Student: How does this starting minibinder sit on its target, the bleomycin resistance protein from Pseudomonas?

Binder: DLRRELRDEIRRLNRLAVEAKFVVETPEDIARLLSLVRQAYEIYEASEDEDLSDGEIEALIEAARRVYAETKELYDEAEARRAAQ

Target: MHYNQLVPELNITNLAESLSFYTAILGFEIKYQRTNPDFAFLELNGAQLMLEEIQPDSWLMGELVRPFGRGMNLSIECPDLAAIAANIHASGIALFEELHEAWYATDDGEFGQRQLLVADPDGYLLRLTEEIGKRPLA

In silico complex, binder last:
Amino acid sequence: MHYNQLVPELNITNLAESLSFYTAILGFEIKYQRTNPDFAFLELNGAQLMLEEIQPDSWLMGELVRPFGRGMNLSIECPDLAAIAANIHASGIALFEELHEAWYATDDGEFGQRQLLVADPDGYLLRLTEEIGKRPLA
Amino acid sequence: DLRRELRDEIRRLNRLAVEAKFVVETPEDIARLLSLVRQAYEIYEASEDEDLSDGEIEALIEAARRVYAETKELYDEAEARRAAQ
Repeated sequence: MHYNQLVPELNITNLAESLSFYTAILGFEIKYQRTNPDFAFLELNGAQLMLEEIQPDSWLMGELVRPFGRGMNLSIECPDLAAIAANIHASGIALFEELHEAWYATDDGEFGQRQLLVADPDGYLLRLTEEIGKRPLA
Repeated sequence: DLRRELRDEIRRLNRLAVEAKFVVETPEDIARLLSLVRQAYEIYEASEDEDLSDGEIEALIEAARRVYAETKELYDEAEARRAAQ
């Protein structure tokens, strides 16, 4: 198993619910799972996440109140973001920010990106992006 | 301008709908929220047409405000129930 240099671990309330969201809706692959506690290691397009059900001895900095993860978001580059957006809409999940695109200036041109923001079942905010290309300045 | 106002109303509605997800608990409230989220998406989808007239944009703003008010009512009712637990 190859681990990235940074792998977030999210403390969650229900692994089955989270797995349905991350795999069926967002397209993550389960790399492995275990129990006691329930845990999964996920990967999408090289991005890696760990999900662990909260236990009495979990590594928590304090009491968690939903939505979890306040003050942060995870930015994840995704292929085919339009298809992911369609899955989210079909599932009746509200988007924090709807799919939109923007072009940003760089030293030698512009780069384009699609993005959307969606909260997972416990409220962890995800910023899903897809690079759409580069173009020269006129 | 009207386009900016519409975008702001949609953003405000979407954020309230996300907040409401974390306070609704009963099957009835969850179904109400699902219906409101679908209406919010329909307003967003319609807003993507760049050829909308000013009147059409105003109608979408009014629709977004109506769905927001219904979502706020649901949120307040659900939050009051949570606080009473």

Tutor: All structures and binding effects here come from computation, not measurement. Two binder helices lie across a patch made largely of loops. On helix 1, R11 and R15 form salt bridges with target E97, while V18 and F22 supply nonpolar packing. On helix 2, L34, V37, Y41 and Y44 meet target G92, A94, H89 and E98, respectively. Each trial changes the best binder so far, the parent.

Student: K21, on helix 1, has no steady contact. Does K21→R increase predicted binding, decrease it or leave it unchanged?

Tutor: It increases it, and this becomes the parent. R21 hydrogen-bonds to the backbone of target A119 and D120, probably helped by arginine's longer reach and multiple donors.

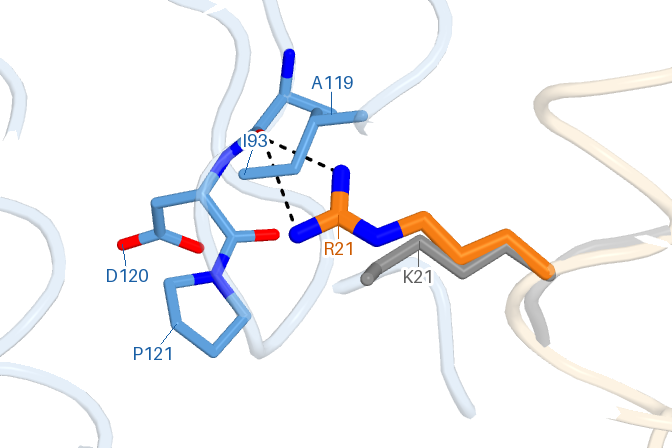
K21→R near target I93, A119, D120 and P121, with the old side chain gray, the new orange and target residues blue. These views use one predicted model apiece and draw its polar contacts as dashes; only those that persist from model to model count as bonds in the text.

Student: R15 grips target F96 through packing and a backbone hydrogen bond, besides pairing with E97. How does R15→I compare with the parent?

Tutor: It is predicted to bind worse. Isoleucine still rests on F96 but loses both polar links, the likely cost.

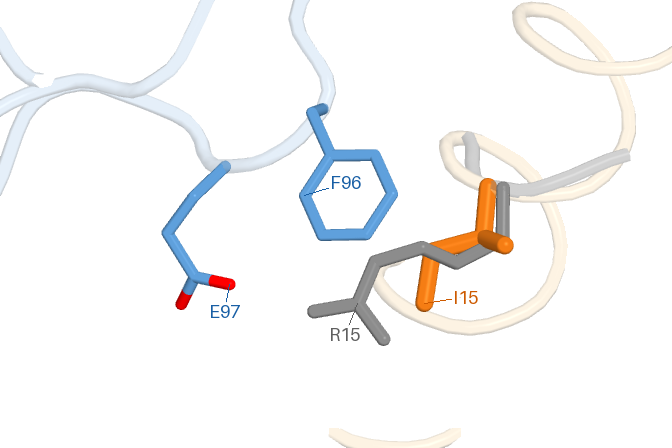
R15→I beside target F96 and E97.

Student: F22 nestles among target R66, P67, A119, D122 and G123, and R38 on helix 2 grazes target A90. Is R21→K + F22→N + R38→M enhancing, neutral or detrimental?

Tutor: Strongly detrimental in the prediction, with no reliable pose. Losing the ring and R21's bonds could explain it, but the effects aren't separable.

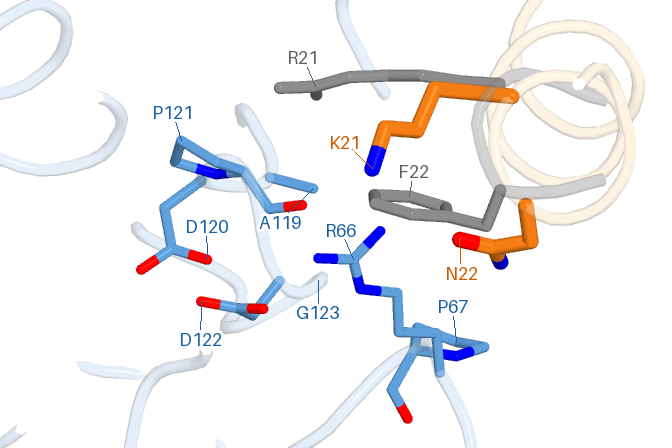
F22→N + R21→K, laid onto the parent's pose, near target R66, P67 and A119 to G123.

Student: V37 rests against target A94. Is binding impaired by V37→F?

Tutor: Yes, predicted binding drops. F37 reaches target I93 as well, and binder N14 bonds to target L95's backbone, but binder L34 loses its packing against target G92. The bulky ring may shift the helix.

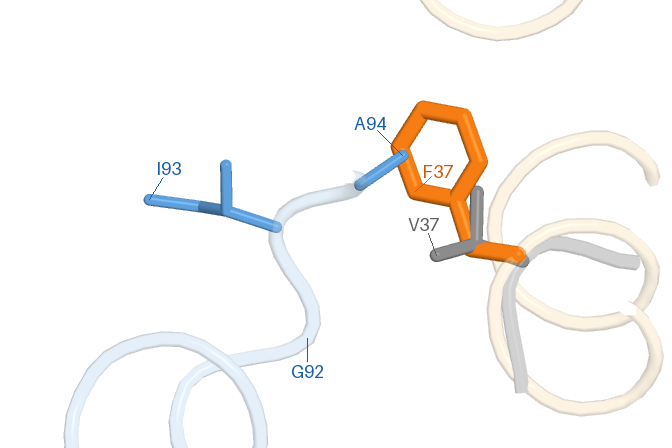
V37→F beside target G92, I93 and A94.

Student: Back at the contact with target F96 and E97, is R15→Q an upgrade or a downgrade?

Tutor: Neither; it is a predicted sideways move, so the parent stays. Glutamine lies against F96 and hydrogen-bonds to E97. Set beside isoleucine, this suggests that a polar link matters more than charge.

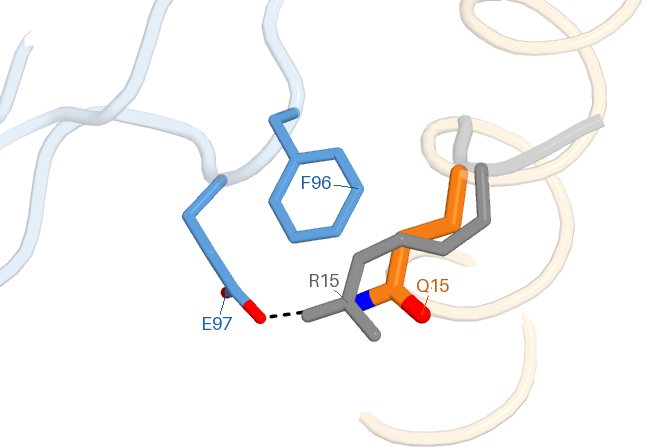
R15→Q beside target F96 and E97.

Student: Y41 leans on target H89, while E19 on helix 1 and R81 on helix 3 lack steady contacts. Will the target be bound less tightly after E19→A + Y41→H + R81→K?

Tutor: No, more tightly by prediction, and all three carry forward. H41 keeps the packing and adds hydrogen bonds to target H89 and E98. A19 and K81 gain no contacts, though no variant isolates the histidine's share.

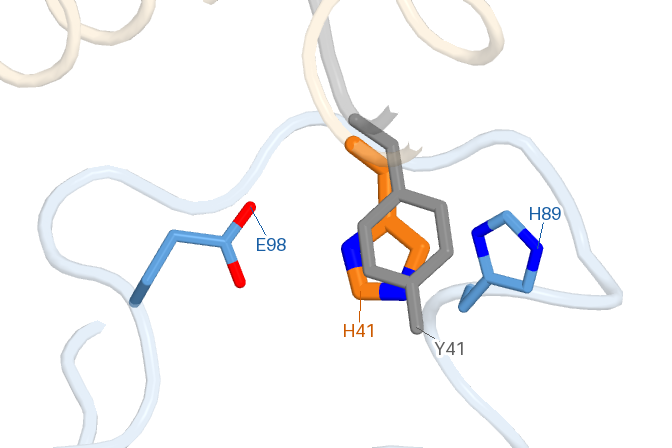
Y41→H beside target H89 and E98.

Student: R11 and R15 pair with target E97, R21 holds the target's backbone, and V37 meets its A94. How would you classify R11→K + R15→M + R21→N + V37→I?

Tutor: Predicted binding decreases. M15 and I37 keep packing, but K11 and N21 have no steady partners. The lost salt bridges and backbone bonds probably count together.

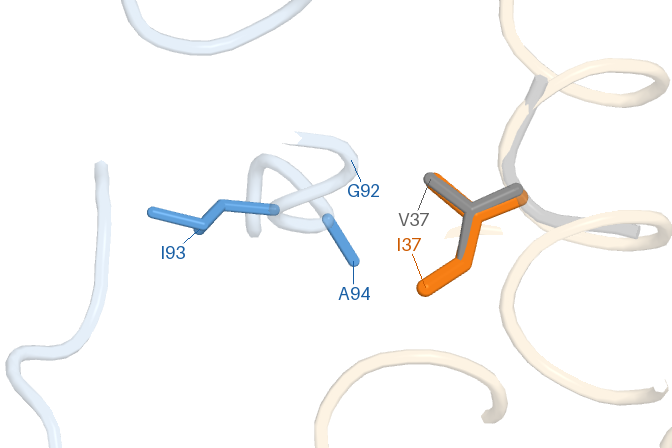
V37→I beside target G92, I93 and A94.

Student: Y44 touches target E98 and bonds to target L99's backbone. L16 on helix 1 and E42 and E45 on helix 2 lack steady contacts. How does L16→V + E42→A + Y44→F + E45→D compare with the parent?

Tutor: It is predicted to bind better and becomes the parent. F44 gives up the L99 bond but lies against target H89 and E98, and D45 grazes H89. Binder H41 trades its bonds to those two side chains for packing against target G92 and a bond to target I93's backbone. Helix 2 may sit better, though no single change can take credit.

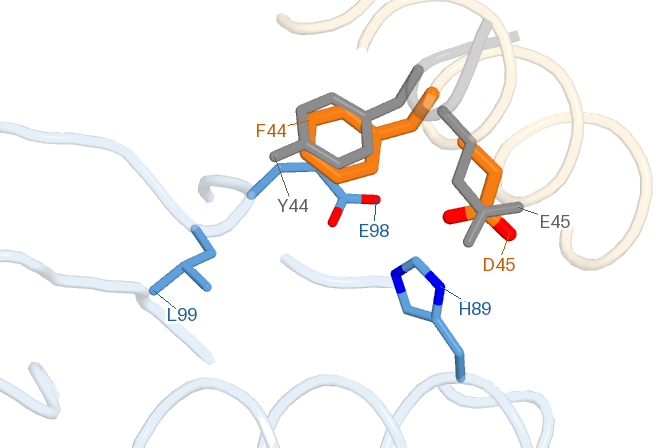
Y44→F + E45→D near target H89, E98 and L99.

Student: N14, on helix 1, brushes target L95, F96 and E98, while R21 and H41 both bond to the target's backbone. Is N14→H + R21→N + H41→K enhancing, neutral or detrimental?

Tutor: Highly detrimental to predicted affinity. No trustworthy pose emerges, plausibly because two backbone anchors are replaced at once.

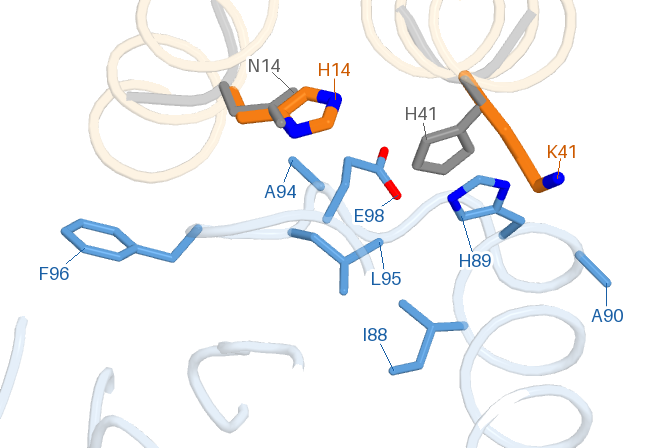
H41→K + N14→H, laid onto the parent's pose, near target H89, L95, F96 and E98.

Student: R38 skims target H89 through G92. Does R38→L impair binding?

Tutor: Yes, according to the prediction. L38 still grazes H89 and G92, and binder V37 gains contact with target I93. These contacts don't explain the drop.

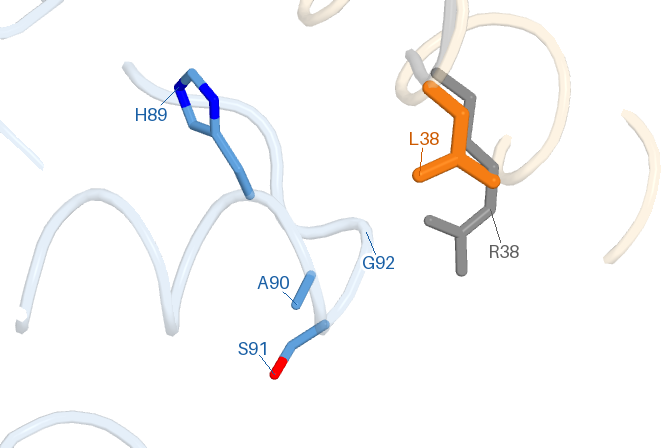
R38→L beside target H89, A90, S91 and G92.

Student: Where V37 meets target A94, is V37→A an upgrade or a downgrade?

Tutor: A large predicted downgrade. Alanine still touches A94, while binder H41 gains a bond to target H89 and loses its packing against target G92. Since phenylalanine also fares worse, this spot seems to suit valine's size.

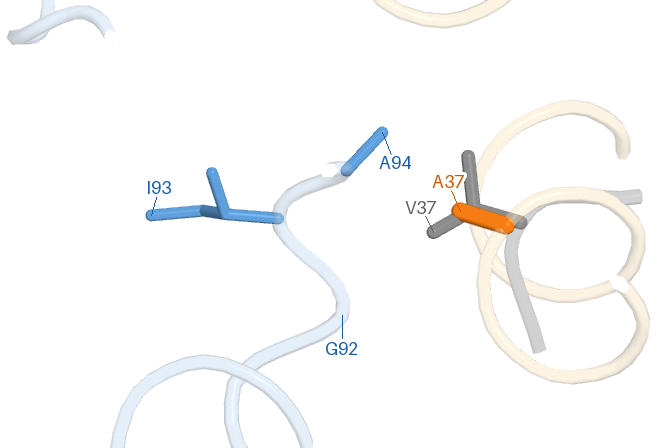
V37→A beside target G92, I93 and A94.

Student: A17, on helix 1, grazes target A94, R38 skims the surface, and R21 and H41 hold the target's backbone. Is binding less tight after A17→V + R21→V + R38→L + H41→Q?

Tutor: Yes, far less tight as modelled. V17 and Q41 touch only lightly, V21 and L38 have no steady partners, and binder L34 and V37 lose their packing. Binder R15 loses its backbone bond, while binder R82 gains one to target R66 but nears the like-charged target R70. The broad loss of contacts probably dominates.

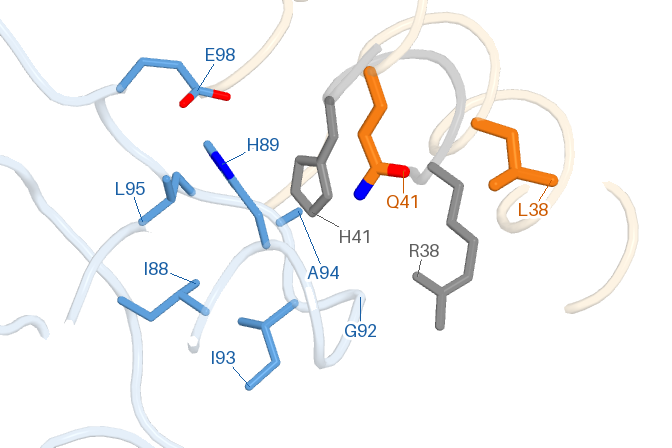
H41→Q + R38→L near target H89, G92, I93 and E98.

Student: V18 sits against target A94 and F96. Does V18→I increase binding, decrease it or leave it unchanged?

Tutor: Predicted binding decreases sharply. I18 keeps only F96, and although binder N14 bonds to target L95's backbone, binder F22 loses target P67 and A119. One extra carbon may be enough to unseat the neighbouring ring.

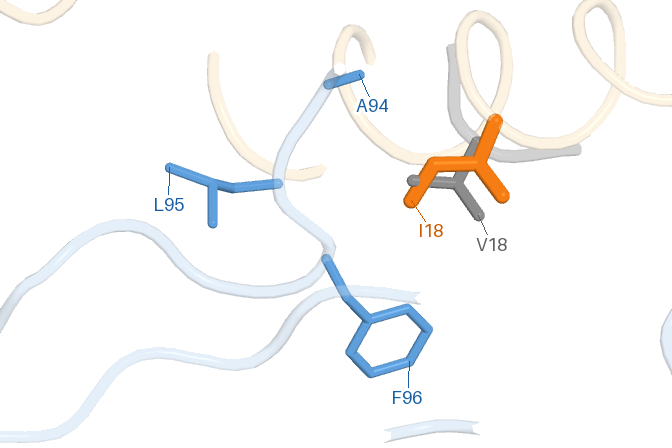
V18→I beside target A94, L95 and F96.

Student: R15 holds target F96 and E97, F44 covers target H89 and E98, and D45 brushes H89. How does R15→M + F44→H + D45→T compare with the parent?

Tutor: It is predicted to bind far worse, without a dependable pose. Methionine cannot form the salt bridge and histidine is more polar than phenylalanine, so both helices may lose grip.

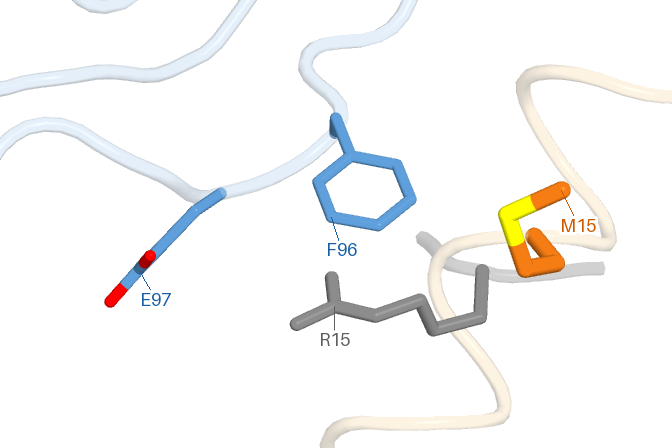
R15→M beside target F96 and E97.

Student: V18 meets target A94 and F96, R38 touches lightly, and H41 bonds to the backbone of target H89 and I93. Is V18→I + R38→D + H41→R enhancing, neutral or detrimental?

Tutor: Very detrimental, as computed. I18 keeps both partners, but D38 has none, R41 merely leans on H89, and binder F22 loses target A119. V18→I is damaging alone, so the others' share is unclear.

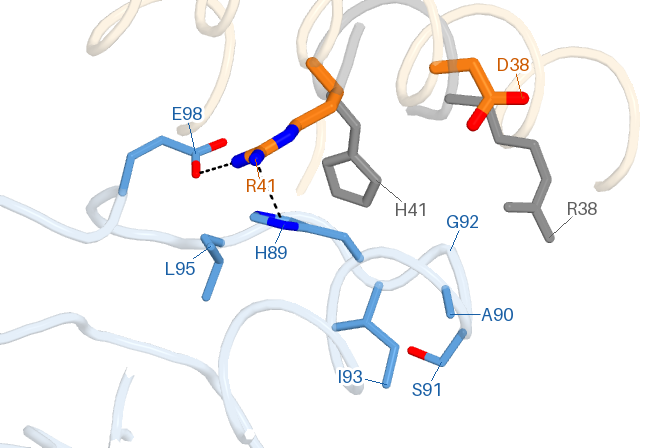
H41→R + R38→D near target H89 to I93, L95 and E98.

Student: R21 and F22 engage the target around A119, L34 meets its G92, and F44 its H89 and E98. Is binding impaired by R21→K + F22→L + L34→I + F44→N?

Tutor: Yes, severely in the prediction. L22 keeps only target P67 and N44 only E98, while K21 and I34 just graze target E17 and G92, respectively. Binder H41 regains bonds to H89 and E98, apparently too little to offset the lost rings and R21's bonds.

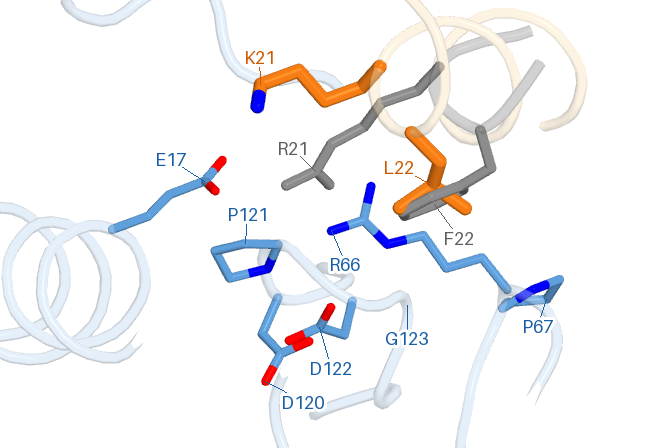
F22→L + R21→K near target E17, R66, P67 and D120 to G123.

Student: V18 rests on target A94 and F96, L34 on target G92, and H41 holds the target's backbone. Is V18→H + L34→K + H41→F an upgrade or a downgrade?

Tutor: A steep predicted downgrade. H18 keeps only F96, K34 skims target S91 and G92, and binder F22 loses target D122. F41 lies against target H89, G92 and L95 without hydrogen bonds. Probably polar groups land where packing is needed, and the reverse at position 41.

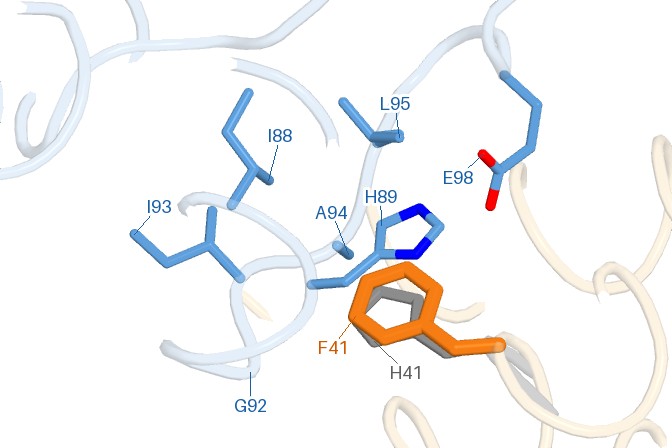
H41→F near target H89, G92, I93 and L95.

Student: Which design comes out best overall?

Tutor: The one carrying L16→V + E19→A + K21→R + Y41→H + E42→A + Y44→F + E45→D + R81→K. It is predicted to bind far better than the start, with a confidently modelled interface.

Sequence: DLRRELRDEIRRLNRVAVAARFVVETPEDIARLLSLVRQAHAIFDASEDEDLSDGEIEALIEAARRVYAETKELYDEAEAKRAAQ

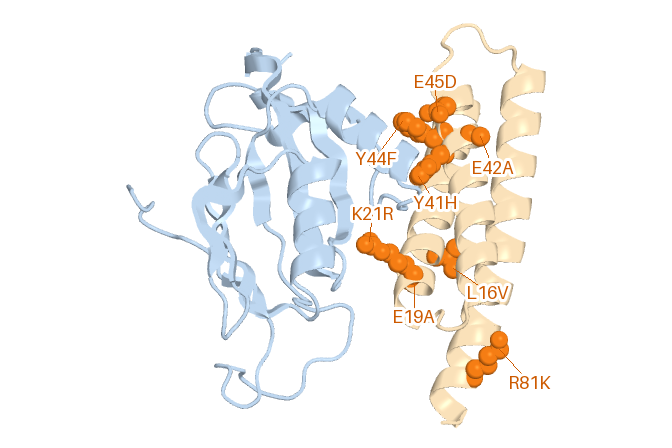
The final complex, with the target pale blue, the binder pale orange and side chains that differ from the start as orange spheres.

Student: What does this target want from a binder?

Tutor: The predictions favor closely fitted nonpolar packing combined with hydrogen bonds to the target's backbone. Valines at binder positions 18 and 37 suit target A94, F22 fills the site around target P67 and A119, L34 covers target G92, and F44 covers target H89 and E98. Binder R21 and H41 supply backbone bonds, while R11 and R15 pair with target E97, with glutamine tolerated at 15. Arginine beats leucine at 38 for unclear reasons.

They disfavor resizing either valine, making position 15 nonpolar, or giving up the rings and backbone anchors. The evidence at positions 11, 22, 34, 41 and 44 is less certain, because they change only in combination.